The target is the Dicer dsRNA-binding fold domain of rice endoribonuclease Dicer homolog 4.

Target sequence: SVSLLHCYCDNLPRDMFFTPSPVFFYIDGIEGIICRLILPPNAAFRQADGQPCLSKDEAKRDACLKACVKLHKLGALTDFLLPGPGSRKNK

Starting minibinder, 84 residues: SDAGLSPGERERRAIARSRQNSIDGLRAALVSIRADIKRPGVSVILDEDAIRWLRNSLASIRSFNPRAFDELDAIFRFVMANHN

Computed backbone of the complex, before any changes:
Amino acid sequence: SVSLLHCYCDNLPRDMFFTPSPVFFYIDGIEGIICRLILPPNAAFRQADGQPCLSKDEAKRDACLKACVKLHKLGALTDFLLPGPGSRKNK
Amino acid sequence: SDAGLSPGERERRAIARSRQNSIDGLRAALVSIRADIKRPGVSVILDEDAIRWLRNSLASIRSFNPRAFDELDAIFRFVMANHN
Repeated sequence: SVSLLHCYCDNLPRDMFFTPSPVFFYIDGIEGIICRLILPPNAAFRQADGQPCLSKDEAKRDACLKACVKLHKLGALTDFLLPGPGSRKNK
Repeated sequence: SDAGLSPGERERRAIARSRQNSIDGLRAALVSIRADIKRPGVSVILDEDAIRWLRNSLASIRSFNPRAFDELDAIFRFVMANHN
């Protein structure tokens, strides 16, 4: 999911002053660590939060998973997720 | 307005759009981080990659929009004083 999210951002329009890139930061609270993902301003939506996890790595993976699920629901990842069957139908 | 004009004017419009995207991206990140820092009971952690991105984005904006830089630099200073 982390690699897929970076791939999505890399395919967004860019130029000399704007390289679309995700930004990650972490909120450490009593229930665990939450990763907050801020997407580039030209992405399909602006932000995704993961569930509380025991580590930053887990939190980052979860935030990216939630973002990829939302991108898929919005139709932004259909060809990327299921290149064979997904291009014709979703199974 | 400059829409639909010569190649030079089209380039200037594209640059303006790109500069605004850079400002919007940095503002969104800084405002979100500041809001979380202000929440009681949590600690906000920025790793080196996040700090570098914020710093580089801010430096880039300084060169073309000093007013936006002043606004965002104030938030950045708050964030750097209060994370971790």

Every structure and binding outcome here is a prediction, with nothing measured.

Round 1 is Ser18→Val, in the binder's first helix. The serine hydrogen-bonds to a target loop, reaching Asp15 and the backbone of Phe17 and Phe18. The variant is a far poorer predicted binder, so the starting design remains the template, the best design so far. Valine rests against target Asp15 and Phe17 without those bonds, and binder Ile15 and Arg19 lose their hold on Phe17. The likely reason is that this loop needs a small polar partner, and valine adds bulk while removing the hydroxyl.

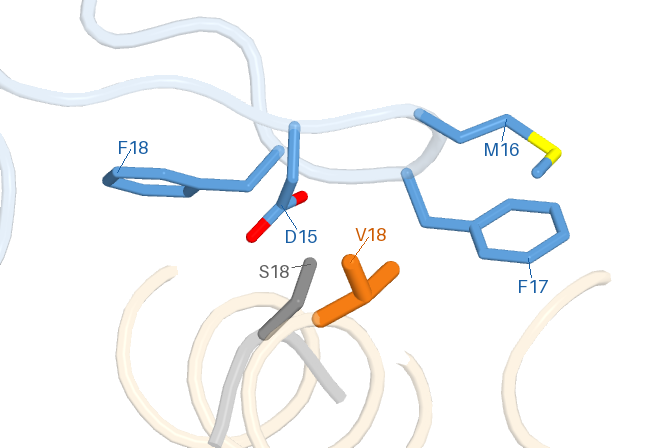
Ser18→Val, with the old side chain in gray, the new one in orange, and target Asp15, Met16, Phe17 and Phe18 in blue. These views use one predicted model apiece and draw its polar contacts as dashes; the description keeps to bonds found in a majority of the models.

Round 2 tries Ser32→Asp/Asp36→Glu, further along helix 1. Both original residues touch target Phe25, and Asp36 also meets target Ile27 and forms a salt bridge with target Arg36. Predicted binding is about the same, and the template stays. Both new acids pair with the target's Arg36, but position 32 leaves Phe25, so the added charge pairing may only offset the lost packing.

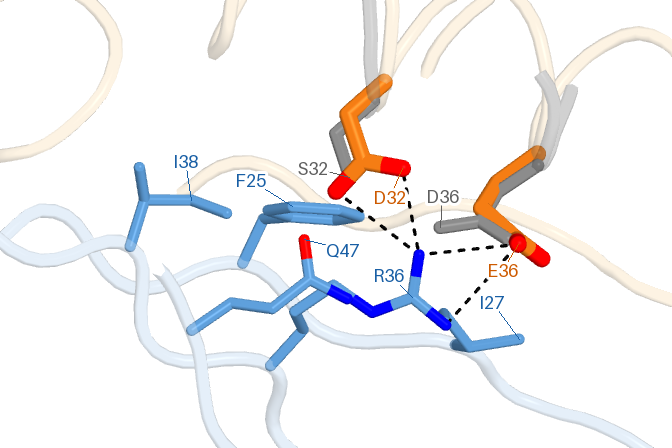
Ser32→Asp/Asp36→Glu beside target Phe25, Ile27, Arg36, Ile38 and Gln47.

Round 3 makes the swap Pro66→Glu in helix 3, where the proline has no consistent contact with the target. The result is neither a better nor a poorer predicted binder and is not kept. Glutamate finds no partner either, which probably explains the indifference. Binder Ser18 loses its bond to target Asp15 at no evident cost.

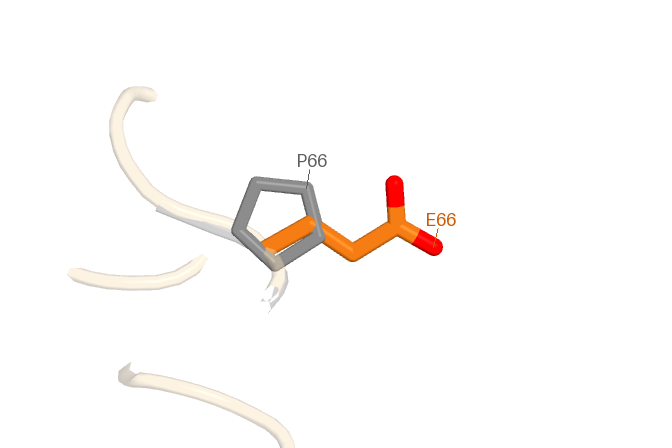
Pro66→Glu, with no target residue near enough to draw.

Round 4 brings Asn21→Tyr to helix 1, where the asparagine lies against target Phe18 and Pro41. This is a better predicted binder and becomes the template. Tyrosine keeps both contacts and extends to target Asn42. Its broad ring plausibly covers the phenylalanine and proline better than a small amide can, outweighing the loss of binder Asp24's contact with Pro41 and binder Ser18's bond to the Phe18 backbone.

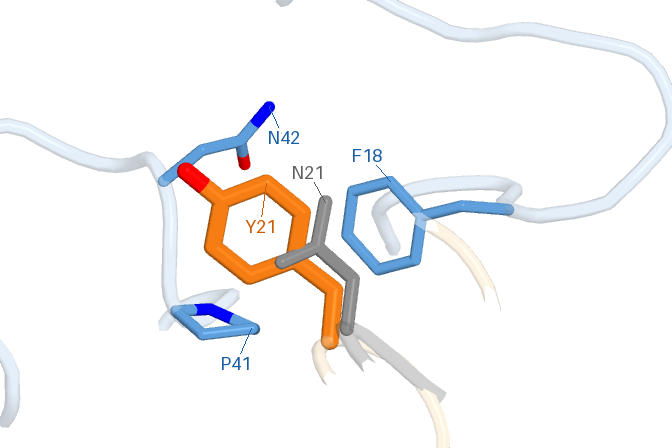
Asn21→Tyr with target Phe18, Pro41 and Asn42.

Round 5 combines Asp36→Gln/Ser57→Lys. Asp36 sits on target Phe25 and Ile27 and pairs with target Arg36, while Ser57, in helix 2, has no lasting contact. Together they give a slightly better predicted binder, and both swaps carry forward. Glutamine lies against the same target residues without the salt bridge, and lysine reaches the backbone of target Thr19 with a hydrogen bond. New bonds also link binder Ser32 to target Arg36 and binder Trp53 to target Ser21, and binder Arg39 is no longer near the like charge of Arg36. Any of this could help, and neither swap can be credited alone.

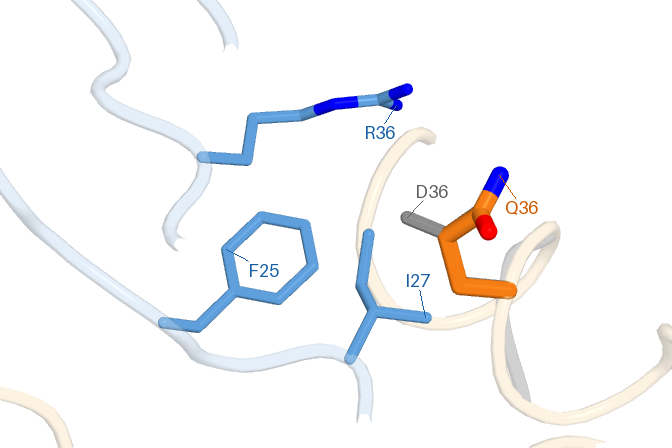
Asp36→Gln with target Phe25, Ile27 and Arg36.

In round 6, Val42→Leu alters a binder loop residue that leans on target Ile27. It is an equivalent predicted binder, so valine stays. Leucine touches the same isoleucine, and a little extra packing appears along the binder's strand. Valine apparently supplies enough hydrophobic surface already.

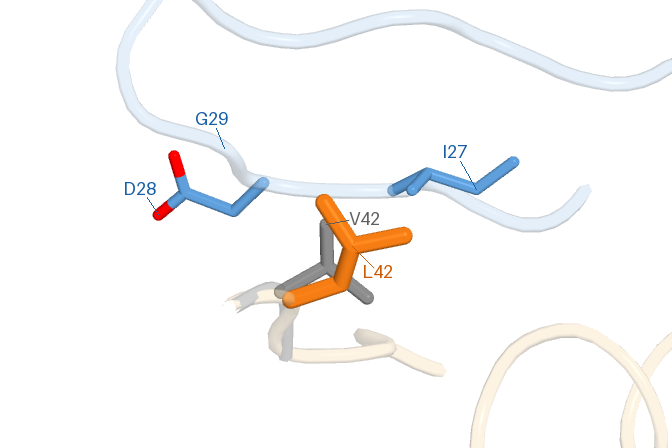
Val42→Leu near target Ile27, Asp28 and Gly29.

Round 7 is Val44→Trp, in the short binder strand that pairs with the target's sheet. The valine only grazes target Phe25 and Tyr26. A far poorer predicted binder results, and the swap is dropped. The complex cannot be modelled with confidence, so there are no new contacts to read. One possibility is that the large indole has no room and disrupts the backbone pairing on either side.

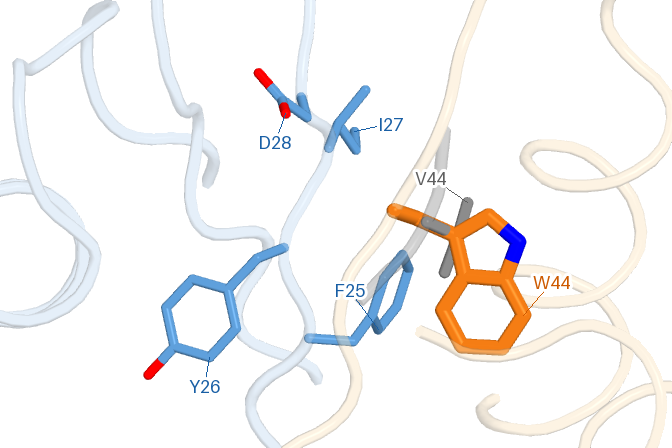
Val44→Trp alongside target Phe25, Tyr26, Ile27 and Asp28.

Round 8 tests Arg39→Leu in the loop after helix 1, where the arginine just brushes target Ile27. Predicted binding hardly moves, and the template is unchanged. Leucine makes no consistent contact, although binder Ala29 now meets target Ile38. The position seems too peripheral for a hydrophobic side chain to pay off.

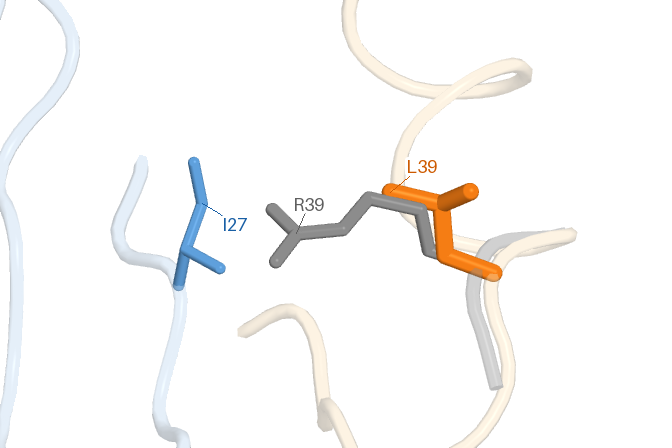
Arg39→Leu and target Ile27.

Round 9 pairs Ile33→Tyr/Gln36→Ile in helix 1. Both old residues rest on target Phe25, with Gln36 also against target Ile27 and Arg36. The pair makes a far poorer predicted binder and is discarded. No reliable arrangement of the complex emerges. Tyrosine might crowd Phe25, or isoleucine might fit badly beside it, but this round alone cannot separate the two.

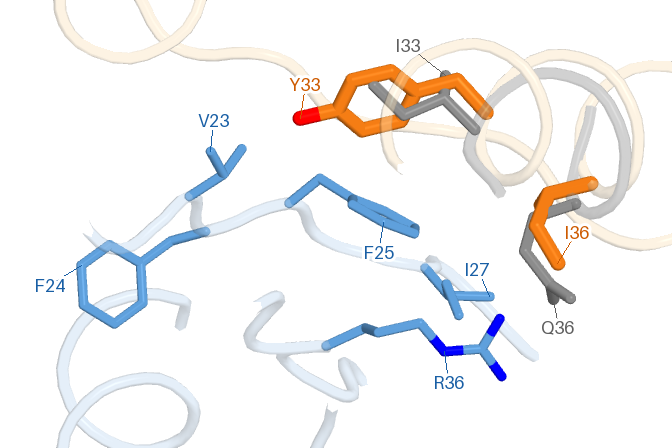
Ile33→Tyr/Gln36→Ile with target Val23, Phe24, Phe25, Ile27 and Arg36.

Round 10 makes the swap Arg19→Lys in helix 1, where the arginine lies along target Phe17. The lysine version is a slightly better predicted binder and takes over as the template. It keeps the positive charge and touches the same ring, with nothing changing elsewhere, so the contacts do not explain the gain.

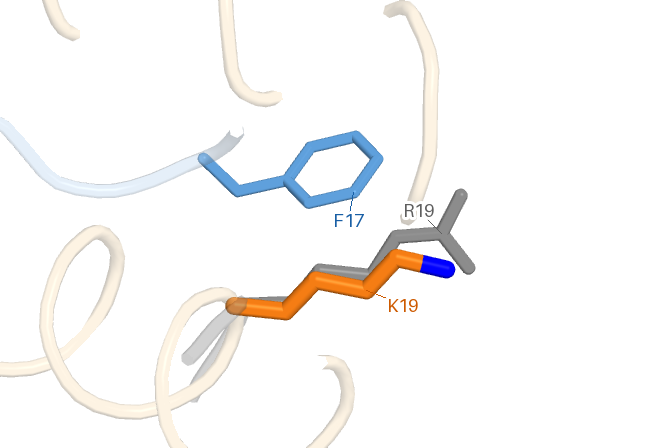
Arg19→Lys next to target Phe17.

Round 11 tries Lys19→His/Trp53→Ser. Lys19 touches target Phe17, while Trp53, in helix 2, covers target Val23 and hydrogen-bonds to target Ser21. As a predicted binder the variant is level with the template, which stays. Histidine still meets Phe17, but serine scarcely reaches Ser21, and binder Ser22 and Lys57 lose their bonds to the target backbone. Binder Ala29 and Leu54 now contact Val23, which may compensate for the missing indole.

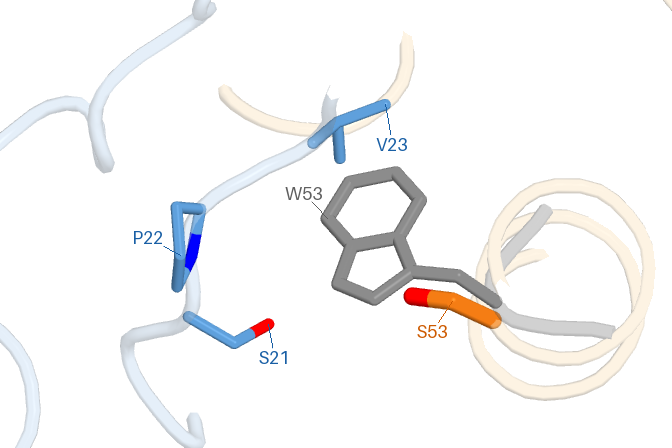
Trp53→Ser with target Ser21, Pro22 and Val23.

Round 12 takes Gln36→Ile alone, replacing the glutamine that lies against target Phe25, Ile27 and Arg36. This gives a comparable predicted binder, and glutamine is retained. Isoleucine holds Phe25 and Ile27 but not Arg36, while binder Ser18 shifts its hydrogen bonding from the target backbone to target Asp15. Since isoleucine is tolerated here, the large loss in round 9 probably traces to Ile33→Tyr, alone or in combination.

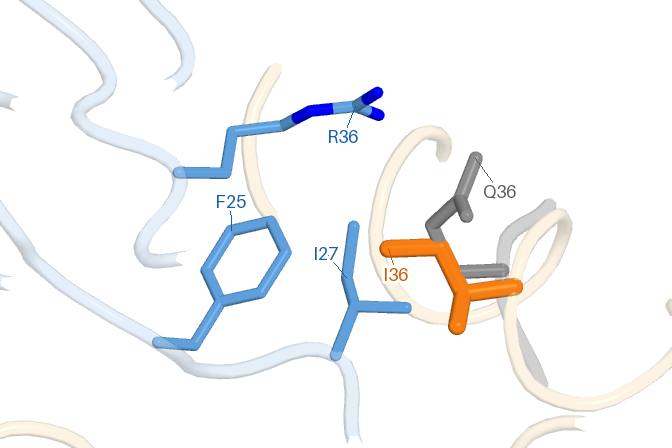
Gln36→Ile beside target Phe25, Ile27 and Arg36.

Round 13 introduces Leu54→Met/Ser60→Thr at helix 2 positions with no regular target contact. The outcome is a slightly better predicted binder, and both swaps join the template. Methionine still has no steady partner, whereas threonine touches target Phe17, and binder Ser18 again trades its backbone bonds for target Asp15. Threonine's extra methyl against the ring is a plausible source of the gain, though the swaps are not tested separately.

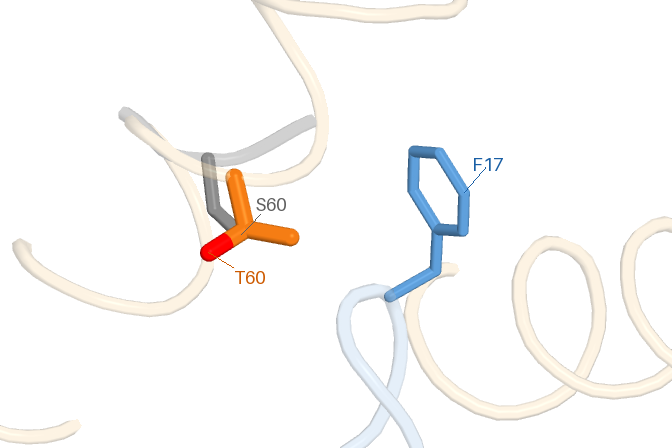
Ser60→Thr and target Phe17.

Round 14 is Ile45→Asn, at a binder strand residue whose backbone pairs with that of target Tyr26. Predicted binding is essentially unchanged, so the swap is left behind. The pairing survives, as suits an interaction between main-chain atoms, and asparagine adds a hydrogen bond to target Lys56. Contacts appear with the target's C-terminal end, both attractive and repulsive, while binder Thr60 leaves target Phe17. These changes may roughly cancel.

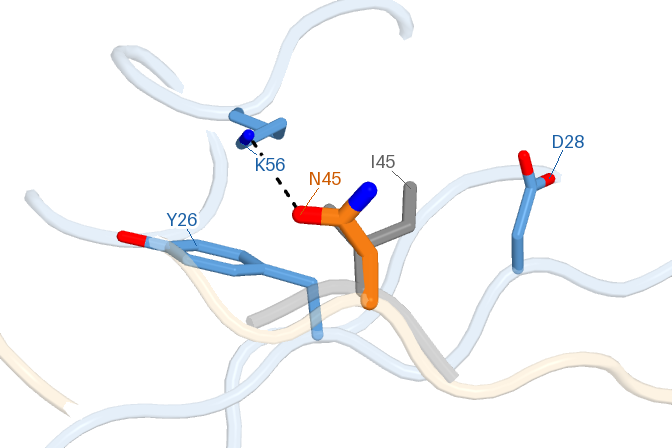
Ile45→Asn with target Tyr26, Asp28 and Lys56.

Round 15 combines Ser22→Ala/Gln36→Glu in helix 1. Ser22 hydrogen-bonds to the backbone of target Phe17, and Gln36 in this template rests on target Phe25 and Ile27. The variant is no better or poorer a predicted binder, and the template stands. Alanine only skims target Phe17 and Phe18, while glutamate keeps the packing and restores the salt bridge to target Arg36. A loss may balance a gain, or both effects may be small.

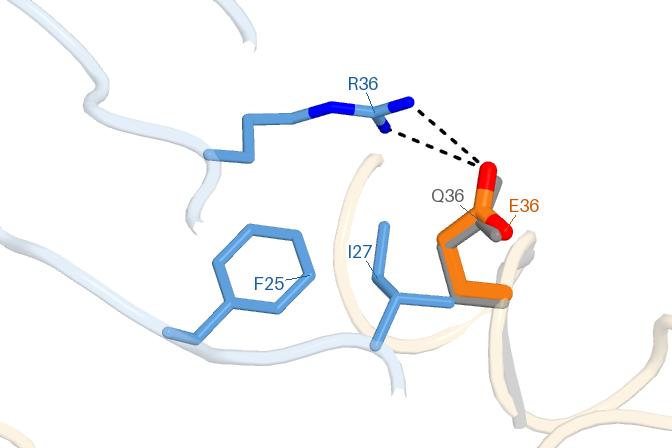
Gln36→Glu near target Phe25, Ile27 and Arg36.

The best design overall is the template from round 13, carrying Arg19→Lys/Asn21→Tyr/Asp36→Gln/Leu54→Met/Ser57→Lys/Ser60→Thr. It is a far better predicted binder than the start, and its interface is modelled with confidence.

Final sequence: SDAGLSPGERERRAIARSKQYSIDGLRAALVSIRAQIKRPGVSVILDEDAIRWMRNKLATIRSFNPRAFDELDAIFRFVMANHN

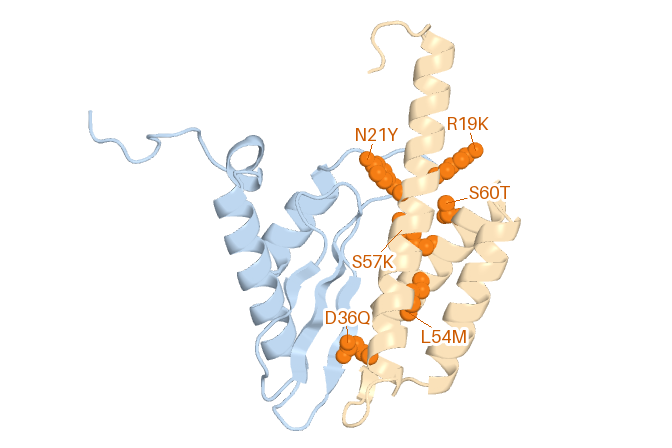
The final complex, with the target in pale blue, the binder in pale orange and side chains that differ from the start as orange spheres.

The predictions favor a binder that covers two aromatic patches on this target. At the loop holding target Phe17 and Phe18, binder Ile15, Lys19, Thr60 and Phe64 surround Phe17 with nonpolar surface. Binder Tyr21, the clearest single gain, spreads an aromatic ring across target Phe18, Pro41 and Asn42. Binder position 18 favors a small hydrogen-bonding side chain, although its partner in the loop can vary. Binder Ser22, Trp53 and Lys57 add hydrogen bonds nearby, but these appear dispensable when other contacts compensate.

At the strand holding target Phe25 and Ile27, the favored design uses aliphatic side chains at binder positions 33, 42 and 46, and pairs the backbones of binder residues 43 and 45 with target Asp28 and Tyr26. Binder position 36 accepts acidic, amide or aliphatic side chains that cover Phe25 and Ile27, with no need for a salt bridge. The predictions argue against valine at binder position 18, tryptophan at 44 and probably tyrosine at 33, and show no benefit from the swaps tried at peripheral positions 39 and 66.